User: The target is a stress responsive A/B barrel domain-containing protein from Verticillium, possibly just one domain of it: MTINRITLFKIAKDEDRATLLGFYKTMQQTALKDGKPYILGVKAGVAAPNPRDQGYTVAVQSTFASTEDMAFYDNECAGHAKLKAFVKTVHEGAMMVYFENALE

The starting nanobody is: QVQLQESGGGLVQAGGSLRLSCAVSGSNFRILALGWYRQAPGKQREFVASIYADGSTRYRDSVKGRFTISRDNAKNTVYLQMNSLKPEDTAVYYCNADTYDRGSEPLIGDYWGQGTQVTVSS

This is the structural model for those sequences.
Amino acid sequence: MTINRITLFKIAKDEDRATLLGFYKTMQQTALKDGKPYILGVKAGVAAPNPRDQGYTVAVQSTFASTEDMAFYDNECAGHAKLKAFVKTVHEGAMMVYFENALE
Amino acid sequence: QVQLQESGGGLVQAGGSLRLSCAVSGSNFRILALGWYRQAPGKQREFVASIYADGSTRYRDSVKGRFTISRDNAKNTVYLQMNSLKPEDTAVYYCNADTYDRGSEPLIGDYWGQGTQVTVSS
Repeated sequence: MTINRITLFKIAKDEDRATLLGFYKTMQQTALKDGKPYILGVKAGVAAPNPRDQGYTVAVQSTFASTEDMAFYDNECAGHAKLKAFVKTVHEGAMMVYFENALE
Repeated sequence: QVQLQESGGGLVQAGGSLRLSCAVSGSNFRILALGWYRQAPGKQREFVASIYADGSTRYRDSVKGRFTISRDNAKNTVYLQMNSLKPEDTAVYYCNADTYDRGSEPLIGDYWGQGTQVTVSS
């Protein structure tokens, strides 16, 4: 079963949100595990403002084949390491949850 | 493991200057970024400045033009030169390192120092 991951960021400036989206735009193609792409999907965008958004301004959906691949993403992936080094300079809060699809 | 030790904090009058230092020690790590963060009482820790492996820098808008981050690779030390200090710059300042090294455990590291107090009186 695939692992679905949701990540939300509180990022105030338009230019910083665009830079973060730039990292995600190429992540699926350029993030390699043993020389091969391993991330099954990446979707990201600027959150549409609404009363329930709690200040989050960027949303990311990513999918992995296993928790082992997601652990690689968090602990070993060079591309994700660069993204993390940038995003921590611009966000005022972040959250992450992951799950297997319970509906299939 | 990377270890970070800040120094150079203290009490200074508004308009004054301080230079913070952060000694970086450890083995077999590739540094992606070195940075400074600060936290005032009752507030969240906030970004101040970063210097990346390619030499590029980023600054919080409120310190741009007043603070300069620099790195001395021979001494494994990162500096924050703080000029034109204001009372709102009062905080504990933390050094941070983002690391990546395929030959190490952990491969992706996020290391923090103990902090150094900066107090700017009016």

How does it sit?

Expert: All structures and binding outcomes here are computed, not measured. Numbering runs sequentially along each chain, without an antibody scheme.

The nanobody lies along a mostly helical stretch of the target, from Asn75 to Thr89. Its CDR3 covers Asn75 through Ala81, while its Tyr37, Asn96, Asp98 and Asp110 surround target Lys88. Binder Phe47 and Arg58 meet Thr89, and Arg58 and Asp61 form salt bridges with target Asp16 and Lys13, respectively. This design is the first baseline.

User: What happens with Leu32→Tyr and Ala33→Tyr in the binder's CDR1?

Expert: Leu32 rests on target Ala81, and Ala33 grazes Ala85. Predicted affinity decreases, and no reliable pose emerges. Two aromatic rings may be too bulky this close to the helix.

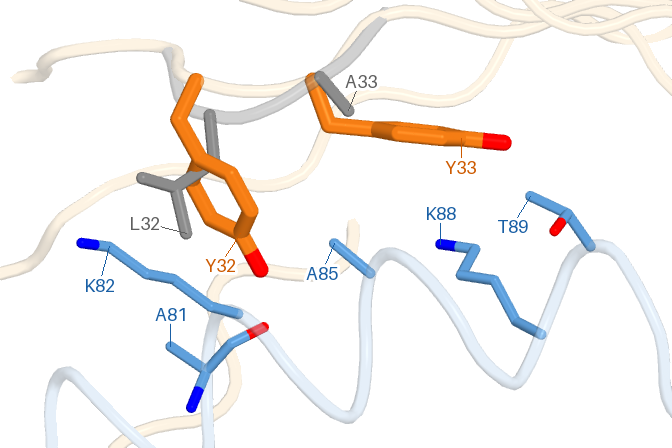
Leu32→Tyr and Ala33→Tyr overlaid on the baseline pose near Ala81 and Ala85, with old side chains gray, new ones orange and target residues blue. In every panel, a dashed line is a polar contact in that particular model; the discussion ignores those that don't recur across predictions.

User: And Ser50→His with Tyr100→Gly?

Expert: Ser50, in CDR2, brushes target Thr89. Tyr100, in CDR3, lies against target Glu76, Cys77 and Ala78 and hydrogen-bonds to the Glu76 backbone. This variant comes out behind in the prediction, its placement uncertain. Losing the ring is a plausible cause, though His50 may contribute.

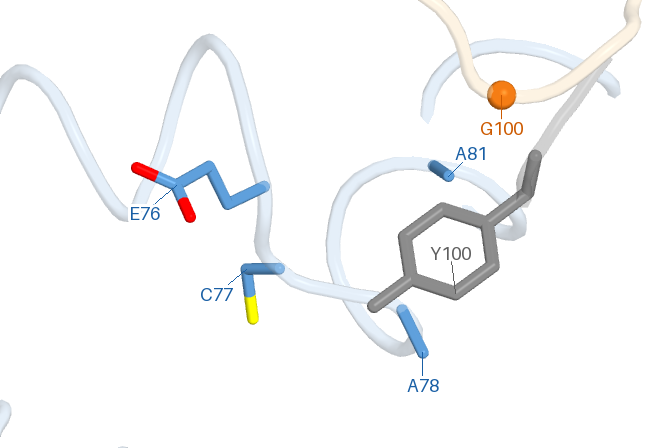
Tyr100→Gly overlaid on the baseline pose beside target Glu76, Cys77 and Ala78.

User: How about Asn96→Lys and Leu107→Ala in CDR3?

Expert: Asn96 hydrogen-bonds to target Lys88, and Leu107 leans on Glu76. The pair is expected to reduce affinity, and the binding mode is unresolved. A lysine facing Lys88 would probably be repelled, while alanine offers less surface.

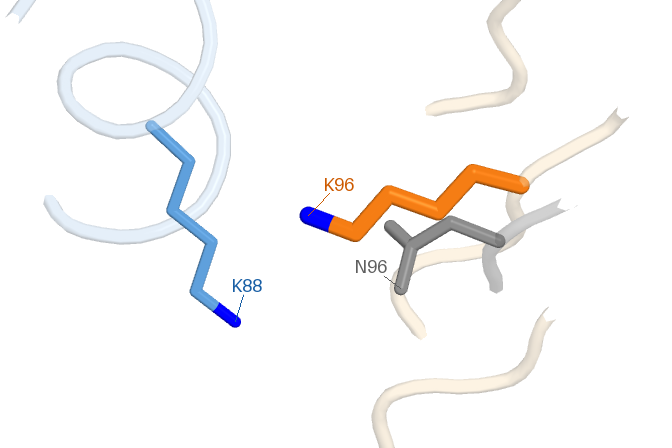
Asn96→Lys beside target Lys88.

User: What of Leu32→Phe with Ser50→Ile?

Expert: These replace the contact with target Ala81 and the light touch on Thr89. The modelled interface deteriorates, leaving no dependable pose. Both side chains grow, so either might crowd the helix.

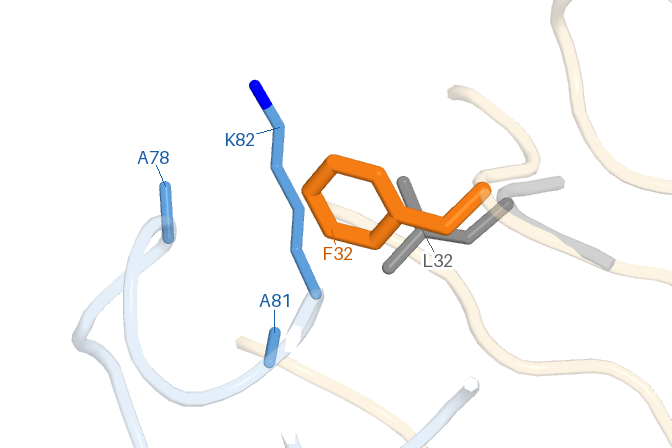
Leu32→Phe near target Ala78, Ala81 and Lys82.

User: Tyr52→Leu and Ile108→Gly?

Expert: Tyr52, in CDR2, touches target Ala85 and hydrogen-bonds to its backbone. Ile108, in CDR3, makes a backbone-to-backbone hydrogen bond with Asn75 and nestles against Asn75, Glu76, Cys77 and Ala81. Predicted affinity falls, without a trustworthy pose. Glycine removes that packing and may loosen the loop, although Leu52 could matter too.

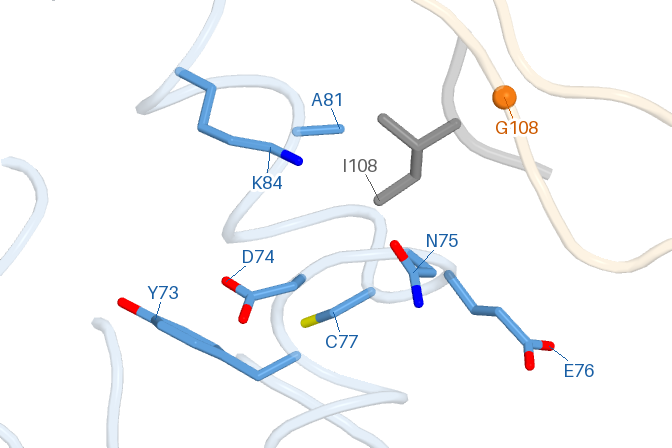
Ile108→Gly near target Asn75, Glu76, Cys77 and Ala81.

User: What do Glu105→Pro and Leu107→His do?

Expert: Glu105, in CDR3, has no steady partner, while Leu107 rests on target Glu76. The modelled interface improves, making this the baseline. Pro105 now meets Glu76, His107 skims Asn75, and binder Tyr52 gains a hydrogen bond to Thr89. Removing a negative charge near Glu76, or stiffening the loop, may help.

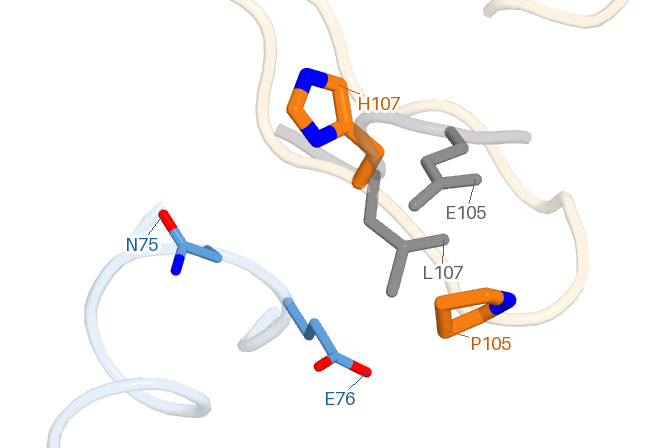
Glu105→Pro and Leu107→His beside target Asn75 and Glu76.

User: And Asn96→Lys with Asp110→Leu?

Expert: Both original residues engage target Lys88, Asn96 by a hydrogen bond and Asp110 by a salt bridge. Predicted affinity decreases sharply, and no convincing pose remains. Lys88 would lose two partners and acquire a positive neighbor, a likely poor trade.

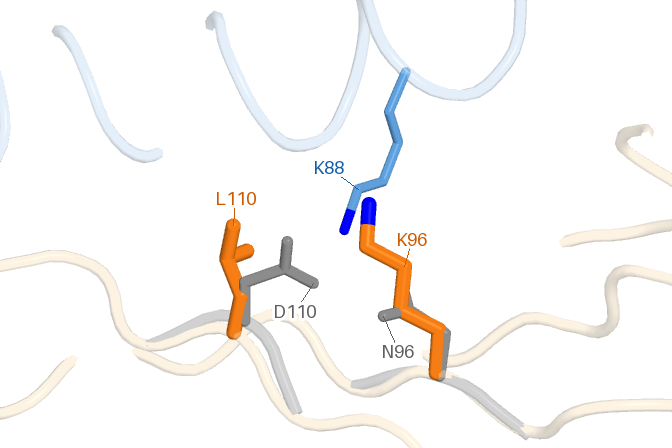
Asn96→Lys and Asp110→Leu overlaid on the baseline pose around target Lys88.

User: How do Asp98→Ile and Pro105→Glu fare?

Expert: Asp98 touches target Ala85 and forms a salt bridge with Lys88, and Pro105 sits against Glu76. The variant comes out far behind in the prediction, with no settled placement. Isoleucine cannot pair with lysine, and glutamate restores a negative charge near Glu76, so both may cost something.

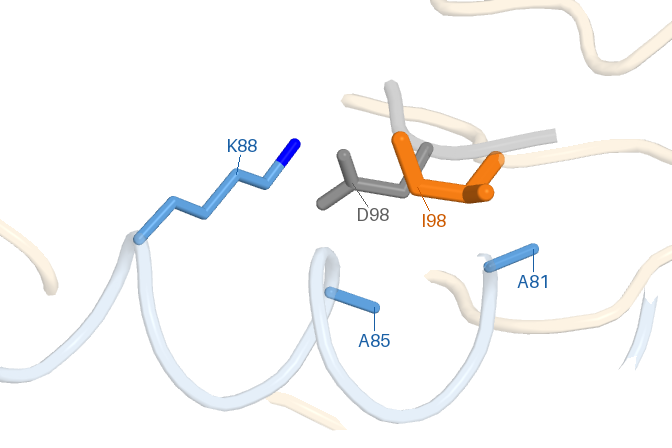
Asp98→Ile near target Ala81, Ala85 and Lys88.

User: What about Tyr52→Phe and Ala53→Ser in CDR2?

Expert: Tyr52 hydrogen-bonds to target Thr89, while Ala53 has no lasting contact. Together the substitutions are expected to enhance affinity, and both join the baseline. Phe52 settles against target Phe86, and Ser53 still has no steady partner. Nonpolar contact between the rings may outweigh the lost hydrogen bond, though neither substitution is tested alone.

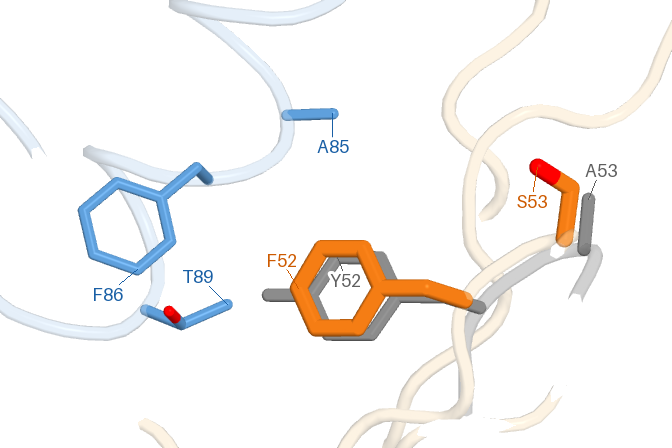
Tyr52→Phe and Ala53→Ser near target Ala85, Phe86 and Thr89.

User: Ala33→Pro with Ile108→Asn?

Expert: Ala33 lightly meets target Ala85. Ile108 holds its backbone bond to Asn75 and contacts Asn75, Glu76 and Ala81. The modelled interface deteriorates badly, and the pose is uncertain. Proline may distort the backbone, and polar asparagine may suit the spot beside Ala81 poorly.

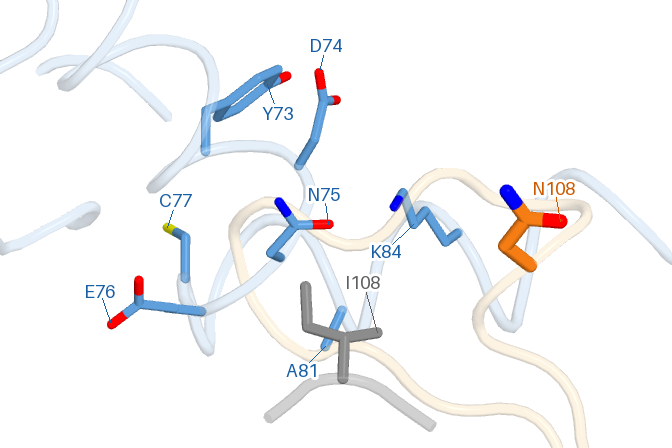
Ile108→Asn overlaid on the baseline pose near target Asn75, Glu76 and Ala81.

User: What follows from Asp101→Tyr, Pro106→Asn and His107→Arg in CDR3?

Expert: Asp101 has no stable contact, Pro106 grazes target Asn75 and Glu76, and His107 grazes Asn75. Predicted affinity increases, so all three enter the baseline. Asn106 lies against Glu76, Arg107 only brushes Asn75, and Tyr101 finds no steady partner. These contacts explain little, but a more positive loop may suit the acidic Asp74 and Glu76 of the target.

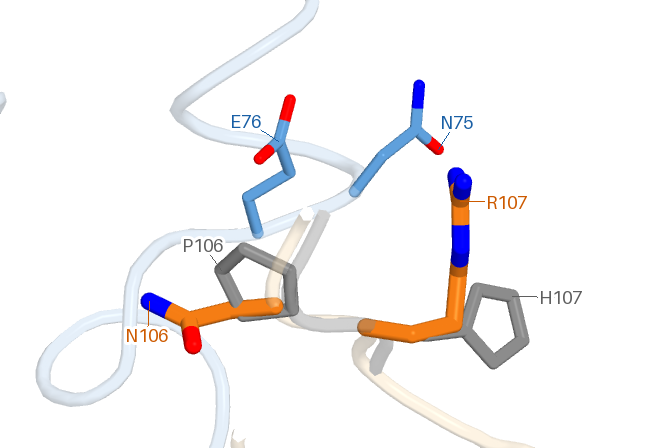
Pro106→Asn and His107→Arg beside target Asn75 and Glu76.

User: And Leu32→Trp with Ala33→Trp?

Expert: Leu32 still rests on target Ala81, with Ala33 just reaching Ala85. This pair is expected to reduce affinity greatly and yields no credible pose. As with the tyrosines, the rings probably lack room.

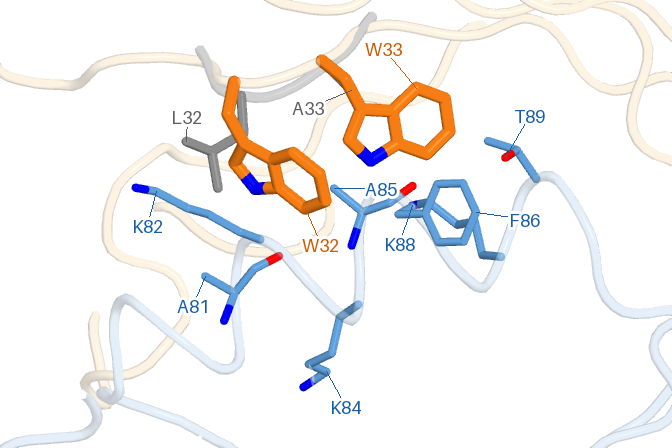
Leu32→Trp and Ala33→Trp overlaid on the baseline pose near target Ala81 and Ala85.

User: How about Leu32→Ile, Asn96→Gln and Asp98→Gln?

Expert: Leu32 contacts target Ala81, Asn96 hydrogen-bonds to Lys88, and Asp98 touches Ala85 while pairing with Lys88. In the prediction, this variant falls far behind. Ile32 keeps Ala81 and Gln98 keeps Ala85, but the salt bridge is gone, and Gln96 touches Lys88 without a hydrogen bond. Mere contact with that lysine seems a poor replacement for polar bonds.

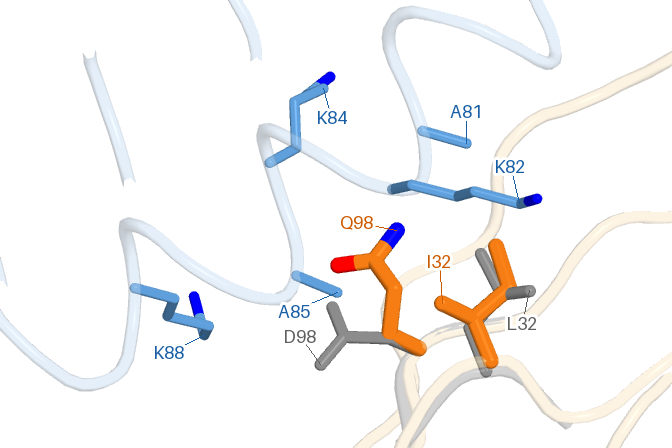
Leu32→Ile and Asp98→Gln near target Ala81, Ala85 and Lys88.

User: Tyr100→Phe and Asn106→Tyr?

Expert: Tyr100 hydrogen-bonds to the backbone of target Glu76 and covers Glu76, Cys77, Ala78 and Ala81. Asn106 also contacts Glu76. Predicted affinity drops steeply. Phe100 retains only Ala78, and Tyr106 merely skims Asn75 and Glu76. The missing hydroxyl may be what anchors the ring, though the change at 106 clouds that inference.

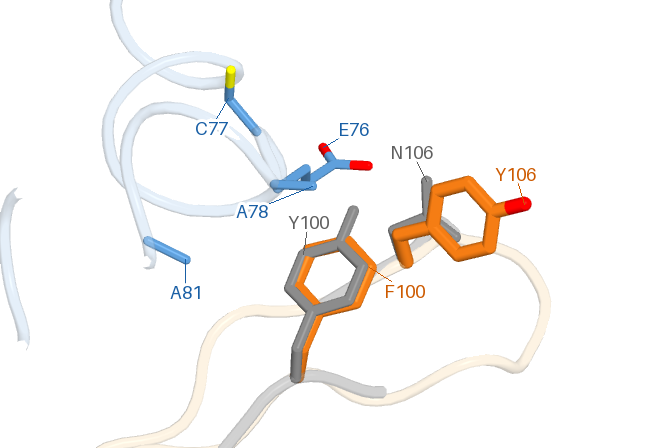
Tyr100→Phe and Asn106→Tyr near target Glu76, Cys77, Ala78 and Ala81.

User: What happens with Ser50→Asp, Tyr100→Trp and Arg107→Gly?

Expert: Ser50 brushes target Thr89, Tyr100 spans Glu76 to Ala81, and Arg107 brushes Asn75. The modelled interface deteriorates severely, with no clear binding mode. Tryptophan may not reproduce tyrosine's fit, and the other substitutions make the binder more negative, so the cause is ambiguous.

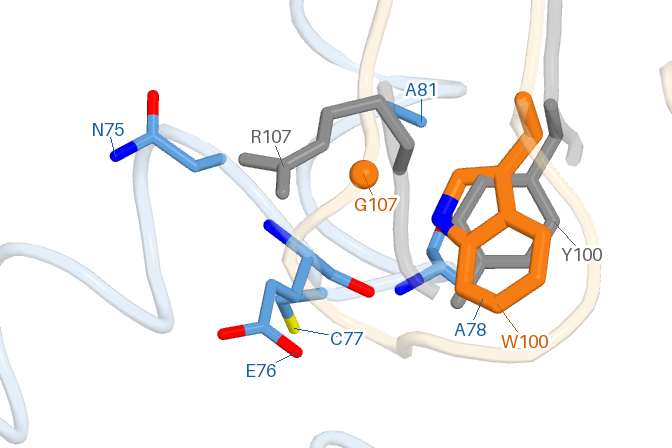
Tyr100→Trp and Arg107→Gly overlaid on the baseline pose near target Asn75, Glu76 and Ala78.

User: And Tyr100→Val with Ile108→Leu?

Expert: Tyr100 bonds to the backbone of target Glu76 and Ile108 to that of Asn75, and both touch Glu76 and Ala81. A large decrease in affinity is predicted. Leu108 preserves isoleucine's contacts, whereas Val100 makes no steady ones. Binder Pro105 also takes over from Asn106 against Glu76. Losing the tyrosine is the likelier cause.

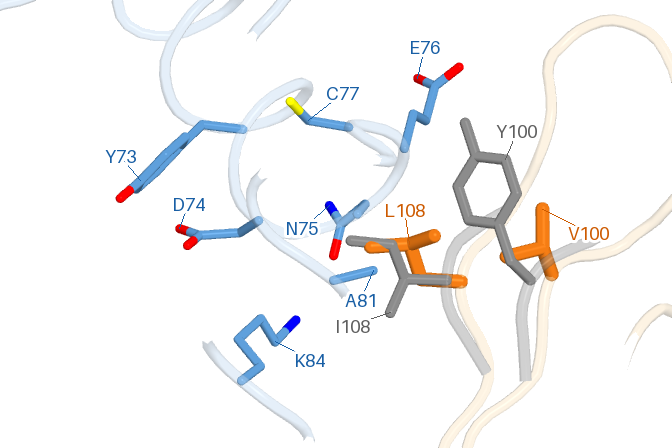
Tyr100→Val and Ile108→Leu near target Asn75, Glu76, Cys77 and Ala81.

User: Which design is best overall?

Expert: The baseline carrying Tyr52→Phe, Ala53→Ser, Asp101→Tyr, Glu105→Pro, Pro106→Asn and Leu107→Arg comes out far ahead of the start in the prediction, with a confidently modelled interface.

Its sequence is: QVQLQESGGGLVQAGGSLRLSCAVSGSNFRILALGWYRQAPGKQREFVASIFSDGSTRYRDSVKGRFTISRDNAKNTVYLQMNSLKPEDTAVYYCNADTYYRGSPNRIGDYWGQGTQVTVSS

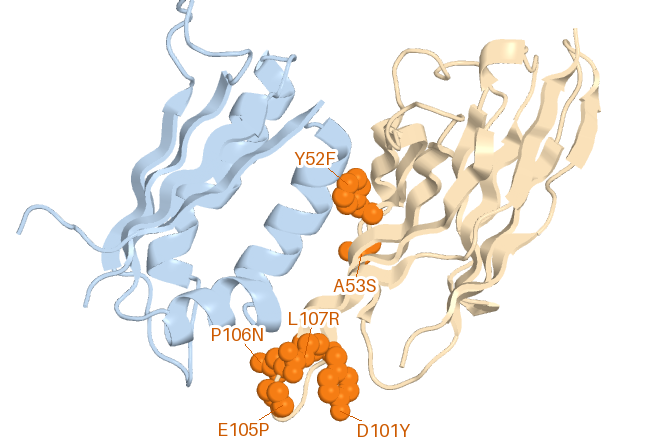
The final complex, with the target pale blue, the binder pale orange and side chains that differ from the start as orange spheres.

User: So what does this target want from a binder?

Expert: The predictions favor polar and acidic partners for target Lys88, supplied by binder Asn96, Asp98 and Asp110, with Tyr37 alongside. Around target Asn75 to Ala81, they favor tyrosine at binder position 100, a nonpolar side chain at 108 with its backbone bonded to Asn75, and a less acidic CDR3. Binder Leu32 covers Ala81, Phe52 meets Phe86, and Phe47 meets Thr89. Arg58 and Asp61 maintain salt bridges to target Asp16 and Lys13, although binder Lys64 places a like charge near Lys13.

The predictions disfavor aromatic bulk at binder positions 32 and 33, lysine at 96, losing the aspartate at 98 or 110, and replacing Tyr100. Since every variant combines substitutions, these preferences at single positions remain inferences.